# A minibinder on a bacterial DUF2271 protein, edit by edit

Our starting design is a helical minibinder of 70 residues that lays its first helix across the strands of a bacterial DUF2271 domain-containing protein. Every structure and outcome we discuss comes from computation, not from a lab measurement.

Here is the target: MNIGLIAPLLAAFLFWSESLTSVTTSEVSLRCMIQMVNYDGEGAYVIVGLVDSEGKYLDTLYVLGDDEDWYYELEEWWKFFGRSKDSIDGITGPTLGGGERTILQLNLKEDWLDRGYGLRFETGVENEGYFPREVVIPLTSDLQHGKHPGEGFIRYVRLAIG

And here is the starting binder: SAEEAERLESEFDELLLKAAVEYPDLSPGALEWLATFDDDEMGSVEYYEKRIAELLAMIAEAKKEAEARQ

The predicted pose of the binder on its target:
Amino acid sequence: MNIGLIAPLLAAFLFWSESLTSVTTSEVSLRCMIQMVNYDGEGAYVIVGLVDSEGKYLDTLYVLGDDEDWYYELEEWWKFFGRSKDSIDGITGPTLGGGERTILQLNLKEDWLDRGYGLRFETGVENEGYFPREVVIPLTSDLQHGKHPGEGFIRYVRLAIG
Amino acid sequence: SAEEAERLESEFDELLLKAAVEYPDLSPGALEWLATFDDDEMGSVEYYEKRIAELLAMIAEAKKEAEARQ
């Protein structure tokens, strides 16, 4: 009698575990092309962040620029994420110079689509300027190949799923 | 013409993104093709025609390498 009661509980527990694991592993790969304005000057720092529908910063997805001494100049990013001293290993790259183009691979959660989240592109160039919200792109399930223009150092961003 | 060059720029960008998705080992080092433009010149028709031809050659090489790994 006691053995029978234990066996059903163990089976239910294993079923729950498999269901939860399956739900928590969905990701979407996103290619993110950034084309810089052909400006003169130092390479641009570019922070690609996840924001909510009110623009609140939620997470860092990529960091272009690897001189940590300059990170505090990226004030909106530094305000929330830089103070945590969390590792950004594996999501960093070099700055982008004027006229340069890059394609980033971003790993997003499928649950972020069509929920009001967005990508925010924060840019800064030493002695030239700083744009904390230069490009903001809503994360929707119908992501397009259209150009998303910047108002500062970014000429445009293009996105593709895959 | 400037309009034709902009069209070719868009075609190049779409081809590059498609290649990045289809051949993930194709380096973003295609960035060496991001040659700076001087202030008087956006990429010309000839420039983008050459860049598209080079990108197609890189795609062909990547496809050949992917097949060799099979």

One end of helix 1 is largely polar. The binder's E9 forms salt bridges with target K147 and R155, and its S10 hydrogen-bonds to target R158. Binder F12 rests on target R101, while binder D13 pairs with both R101 and R158. Further along, the binder's L16, L17, A20 and V21 cover a patch made of target R31, M33, I103, A160 and G162.

We compare each design with the best so far, which we call the incumbent. Edits always name binder residues.

## D38→Y

For the D38→Y variant, predicted affinity holds roughly steady. This loop aspartate has no lasting contact with the target. Tyrosine only grazes target N38, and although the pose shifts, we keep the starting design.

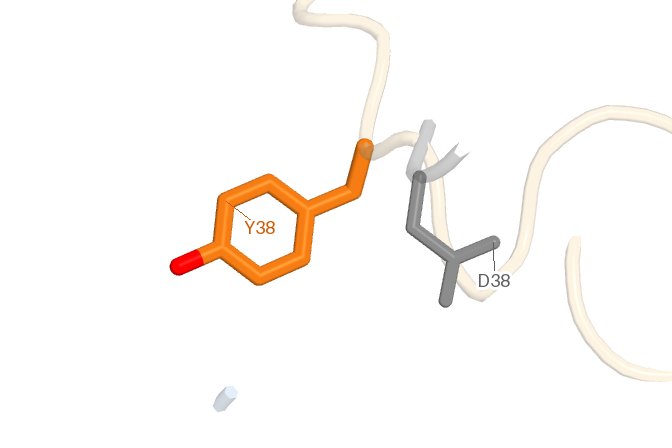
D38→Y, with the old binder laid onto the new pose; close-ups show old side chains in gray, new ones in orange and target residues in blue, though none is near enough here. Only one of the repeated predictions is pictured each time, with dashes for its possible hydrogen bonds; the text goes by what most predictions agree on, which may be fewer bonds.

## E9→S and D39→H

The binder with E9→S and D39→H is expected to bind about as avidly as the incumbent. Serine gives up the salt bridges to target K147 and R155 and just brushes Y156. In the loop, histidine skims target N38 as aspartate does. Those bridges may contribute little in this setting. Neither edit is kept.

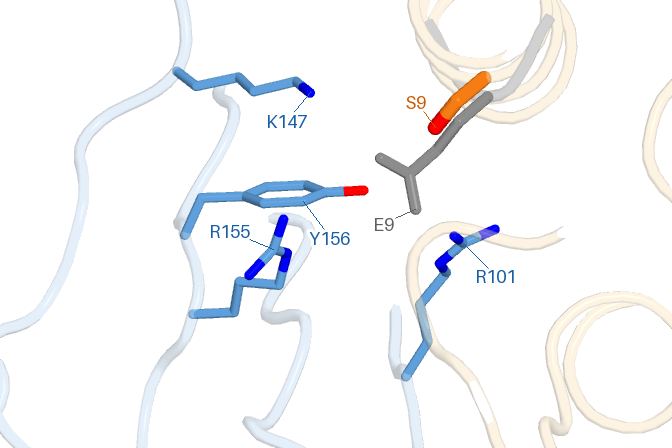
E9→S beside target R101, K147, R155 and Y156.

## E9→L and D38→Y

Modelling E9→L with D38→Y suggests essentially unchanged binding. Leucine loses the same salt bridges and scarcely reaches target R101 and Y156, while tyrosine now rests against target N38. A loss and a gain could cancel, or both could be small. The incumbent stays.

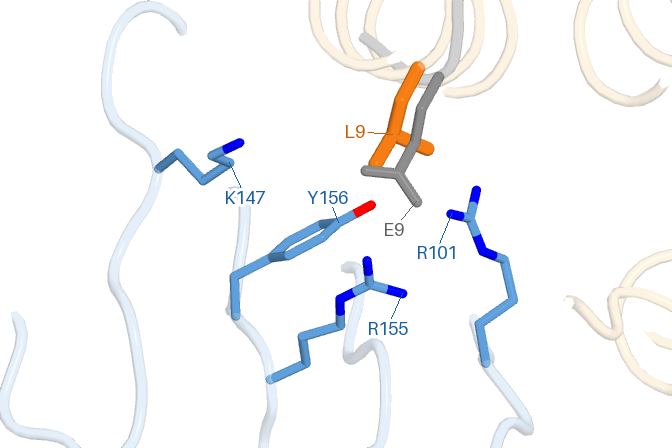
E9→L beside target R101, K147, R155 and Y156.

## L16→Y

Next is L16→Y; relative to the incumbent, predicted binding deteriorates. Leucine sits against target M33 and I103, and with tyrosine the binder cannot be placed reliably. A larger ring with a polar tip may suit this hydrophobic spot poorly. We keep leucine.

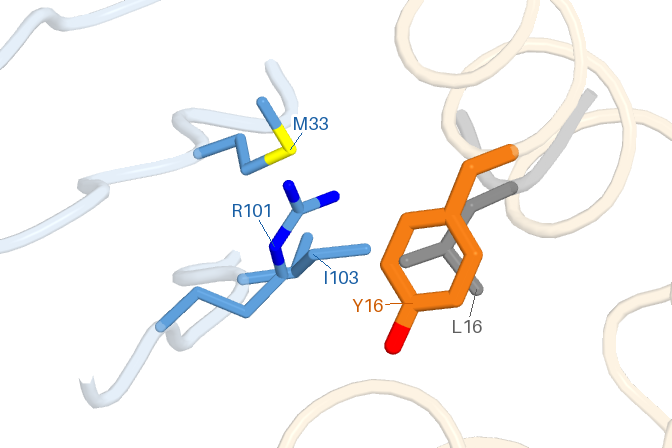
L16→Y with target M33, R101 and I103.

## E9→R and S10→E

Incorporating E9→R and S10→E is predicted to leave affinity about the same. Arginine hydrogen-bonds to target Y156 but brings positive charge close to target R101 and R155. Meanwhile, the new glutamate pairs with target K147 and R158, and binder E6 also gains a bridge to K147. These attractions plausibly offset the repulsion, and the incumbent stands.

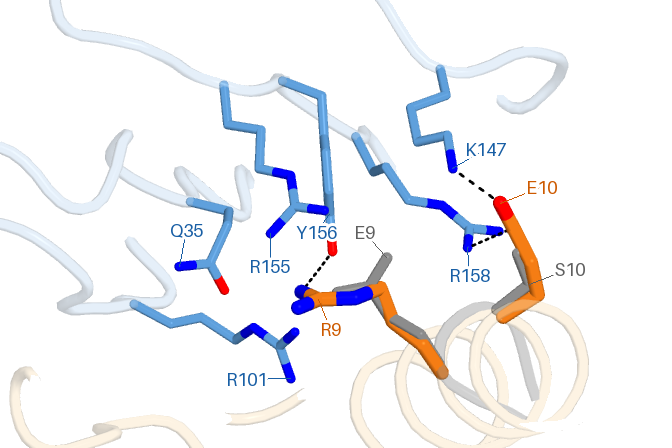
E9→R and S10→E among target Q35, R101, K147, R155, Y156 and R158.

## E9→V and A20→G

Note that E9→V with A20→G is expected to weaken the complex. Valine removes the charge facing target K147 and R155, and glycine removes the methyl group lying on target R31. Both also favor helices less than the residues they replace. With no trustworthy pose and the edits made together, we cannot assign the cause. Both are dropped.

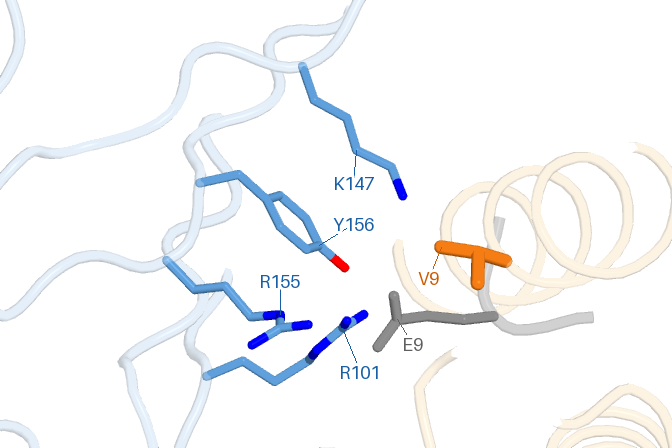
E9→V near target R101, K147, R155 and Y156.

## L17→F and A20→M

For the variant with L17→F and A20→M, computed affinity declines. In the incumbent, leucine lies on target M33, R158 and A160, and alanine sits close against target R31. Bulkier side chains may crowd this face of helix 1, but the new pose is too uncertain to tell. The incumbent remains.

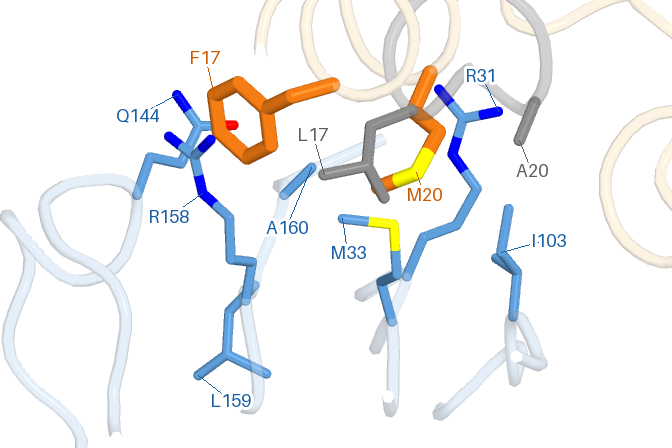
L17→F and A20→M with target residues including R31, M33, I103, R158 and A160.

## S27→I and D39→P

The binder with S27→I and D39→P is predicted to bind far more avidly than the incumbent. Position 27, in helix 2, makes no consistent target contact before or after. In the loop, an aspartate that grazes target N38 becomes a proline nestled against target G99. Proline may stiffen the loop while covering exposed glycine backbone, although we cannot separate its effect from isoleucine's. Both edits enter the new incumbent.

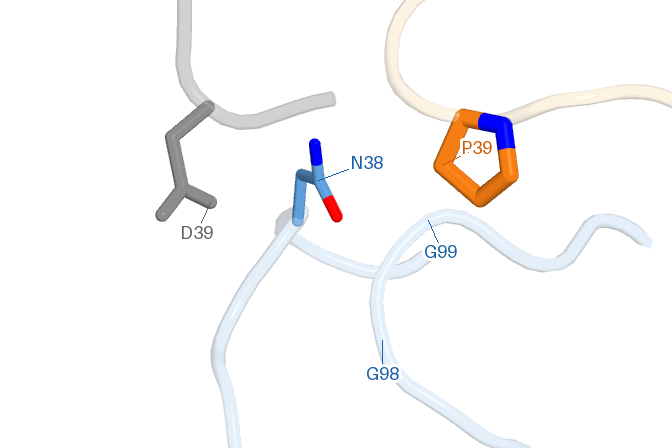
D39→P near target N38, G98 and G99, with the old binder laid onto the new pose.

## D13→I

Modelling D13→I suggests much poorer binding. The aspartate bridges target R101 and R158, hydrogen-bonds to Y156 and lies against M33. Isoleucine can make none of those polar interactions, and no dependable pose emerges. Since this edit stands alone, we infer that the carboxylate is an anchor, and it stays.

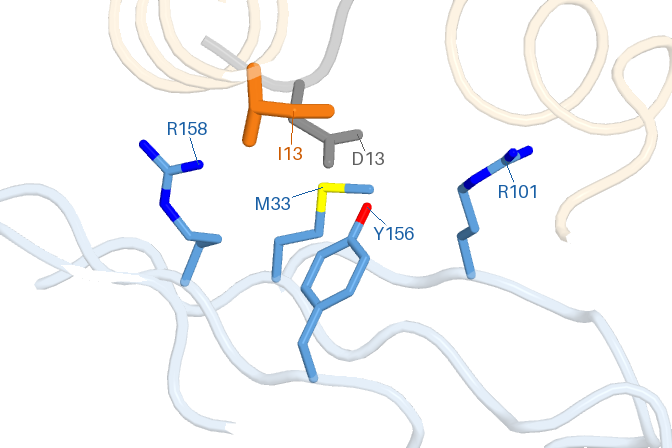
D13→I among target M33, R101, Y156 and R158.

## A20→D and F37→W

Now take A20→D with F37→W; relative to the incumbent, predicted binding deteriorates sharply. Aspartate keeps the backbone hydrogen bond to target R31 and adds a salt bridge, while tryptophan loses the loop phenylalanine's faint contact with target R101. Elsewhere, binder P39 leaves target G99, and binder E9 and Y48 lose the polar contacts they make with R101 in the incumbent. The new salt bridge apparently cannot pay for the wider disruption, whichever edit causes it. We keep neither.

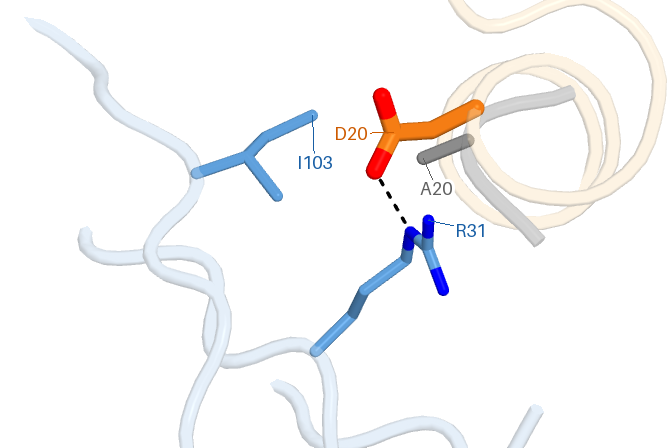
A20→D beside target R31 and I103.

## L31→N

Incorporating L31→N is predicted to boost affinity. In helix 2, leucine simply leans on target T102. Asparagine preserves that contact and adds hydrogen bonds to T102 and the backbone of target I103. Its amide seems to satisfy polar groups on this strand that a hydrocarbon can only cover. This design becomes the incumbent.

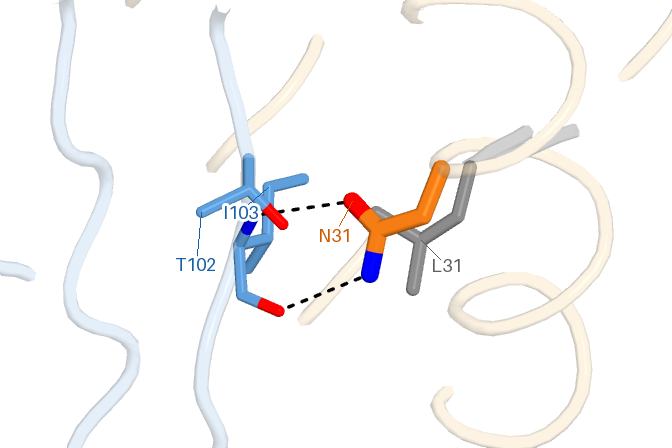
L31→N against target T102 and I103.

## E9→H

We expect E9→H to weaken the complex. In this incumbent, glutamate forms salt bridges with target R101, K147 and R155. Histidine trades them for hydrogen bonds to target R101 and Y156, and binder Y48 loses its bond to R101. Several earlier designs tolerate losing this charge, so the cost may depend on the surrounding design or on histidine itself. Glutamate stays.

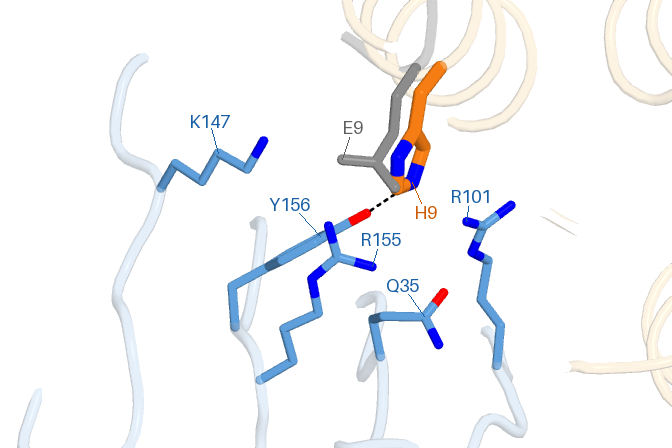
E9→H among target Q35, R101, K147, R155 and Y156.

## F12→Q and L16→Y

For the variant with F12→Q and L16→Y, predicted affinity falls steeply. Glutamine hardly reaches target R101, where phenylalanine rests. Tyrosine does contact target M33 as well as leucine's partner I103, but binder A20 loses its backbone bond to target R31 and its contact with I103. Binder E9 also releases target K147. New contacts from binder S10, L34 and F37 apparently fail to compensate. This fits the earlier tyrosine result, though glutamine may share the blame. Neither edit goes forward.

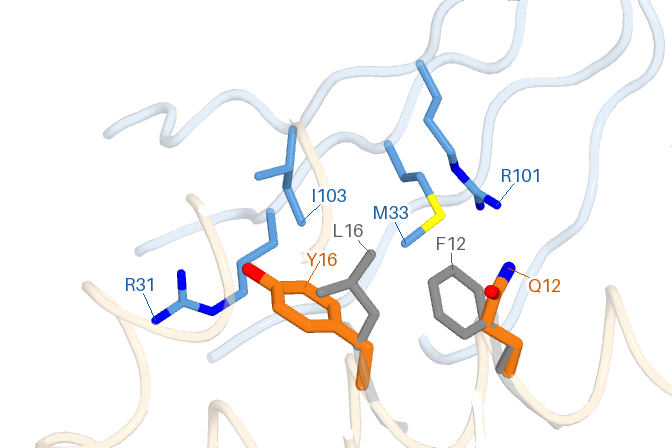
F12→Q and L16→Y with target R31, M33, R101 and I103.

## N31→V and D40→I

The binder with N31→V and D40→I is expected to bind less avidly than the incumbent. Valine forfeits the hydrogen bonds to target T102 and I103, and isoleucine forfeits the loop's bond to target N38. Binder L34 gains contact with T102, but binder L16 and A20 come away from I103. Lost polar pairing is a likely cause, at either position or both. The incumbent holds.

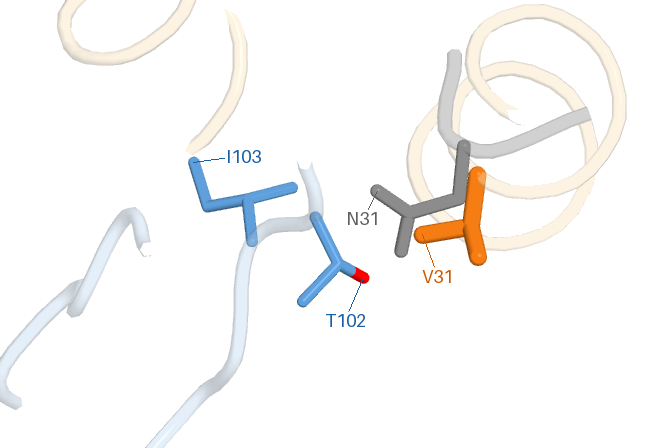
N31→V beside target T102 and I103.

## A30→L and Y48→W

Modelling A30→L with Y48→W suggests better binding. From helix 2, leucine reaches target I103, which alanine does not, and binder L34 joins it there. In helix 3, tryptophan gives up tyrosine's hydrogen bond to target R101. Binder F12 also leaves R101, while binder E9 settles against it, releases target K147 and hydrogen-bonds to target Y156. Fuller burial of I103 may outweigh the losses, but neither edit is tested alone. We carry both forward.

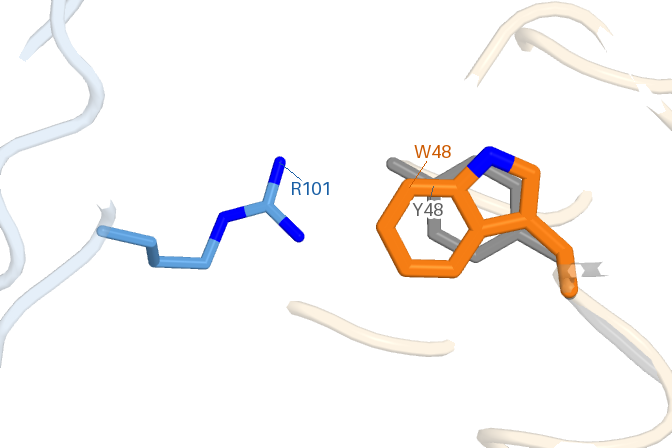
Y48→W near target R101.

## L17→M

With L17→M, predicted binding persists about unchanged. Methionine keeps leucine's contacts with target R31, M33 and A160 and exchanges R158 for L159, while binder S10 loses its hydrogen bond to R158. A flexible hydrophobic chain of similar size seems acceptable here, but the incumbent keeps leucine.

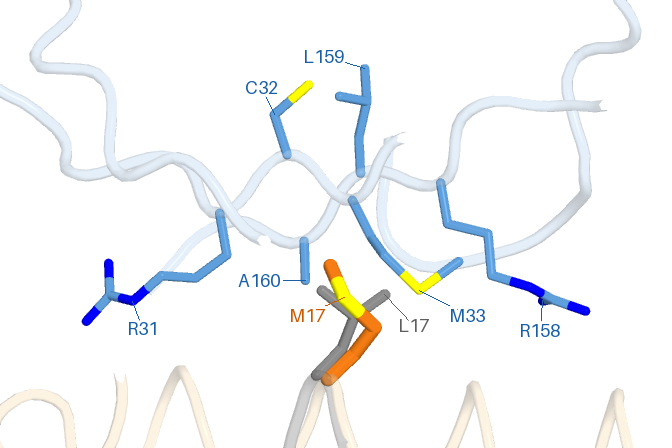
L17→M among target R31, C32, M33, R158, L159 and A160.

## S27→I, A30→L, L31→N, D39→P and Y48→W together

The best design overall carries these edits: SAEEAERLESEFDELLLKAAVEYPDLIPGLNEWLATFDPDEMGSVEYWEKRIAELLAMIAEAKKEAEARQ

It is predicted to bind far better than the start, and its interface is modelled with confidence. Helix 2 works alongside helix 1, and binder I27, which has no steady contact when introduced, now lies against target I103.

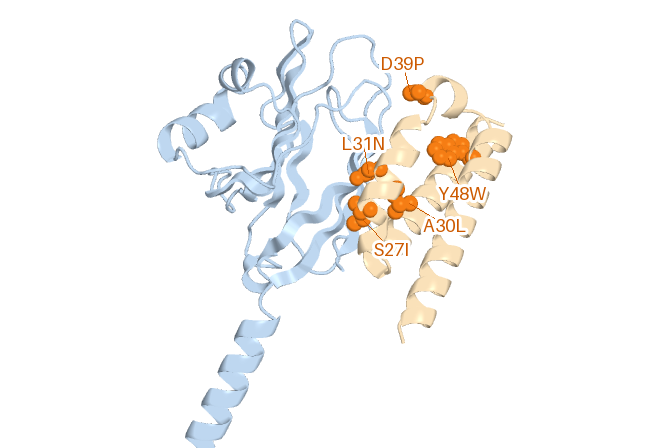
The final complex, with the target pale blue, the binder pale orange and side chains that differ from the start as orange spheres.

So what does this target want? The predictions favor aspartate at binder position 13, between target R101 and R158. Next to it, they favor leucine at 16, leucine or methionine at 17 and a small alanine at 20, covering target M33, I103 and R31. Binder position 9 is more forgiving, though glutamate fares better than histidine.

On helix 2, they favor asparagine at 31 for hydrogen bonding to the target strand, with aliphatic side chains at 27, 30 and 34 around target I103. The preferred loop sets proline 39 against target G99 and aspartate 40 against target N38. The evidence for binder positions 20, 27, 30, 39, 40 and 48 comes only from paired edits.

They disfavor replacing the charge at 13 with a hydrophobic group, putting tyrosine at 16, enlarging 17 and 20 together, and stripping the polar side chains from 31 and 40 together. They also warn us against trusting a new salt bridge when established contacts give way around it.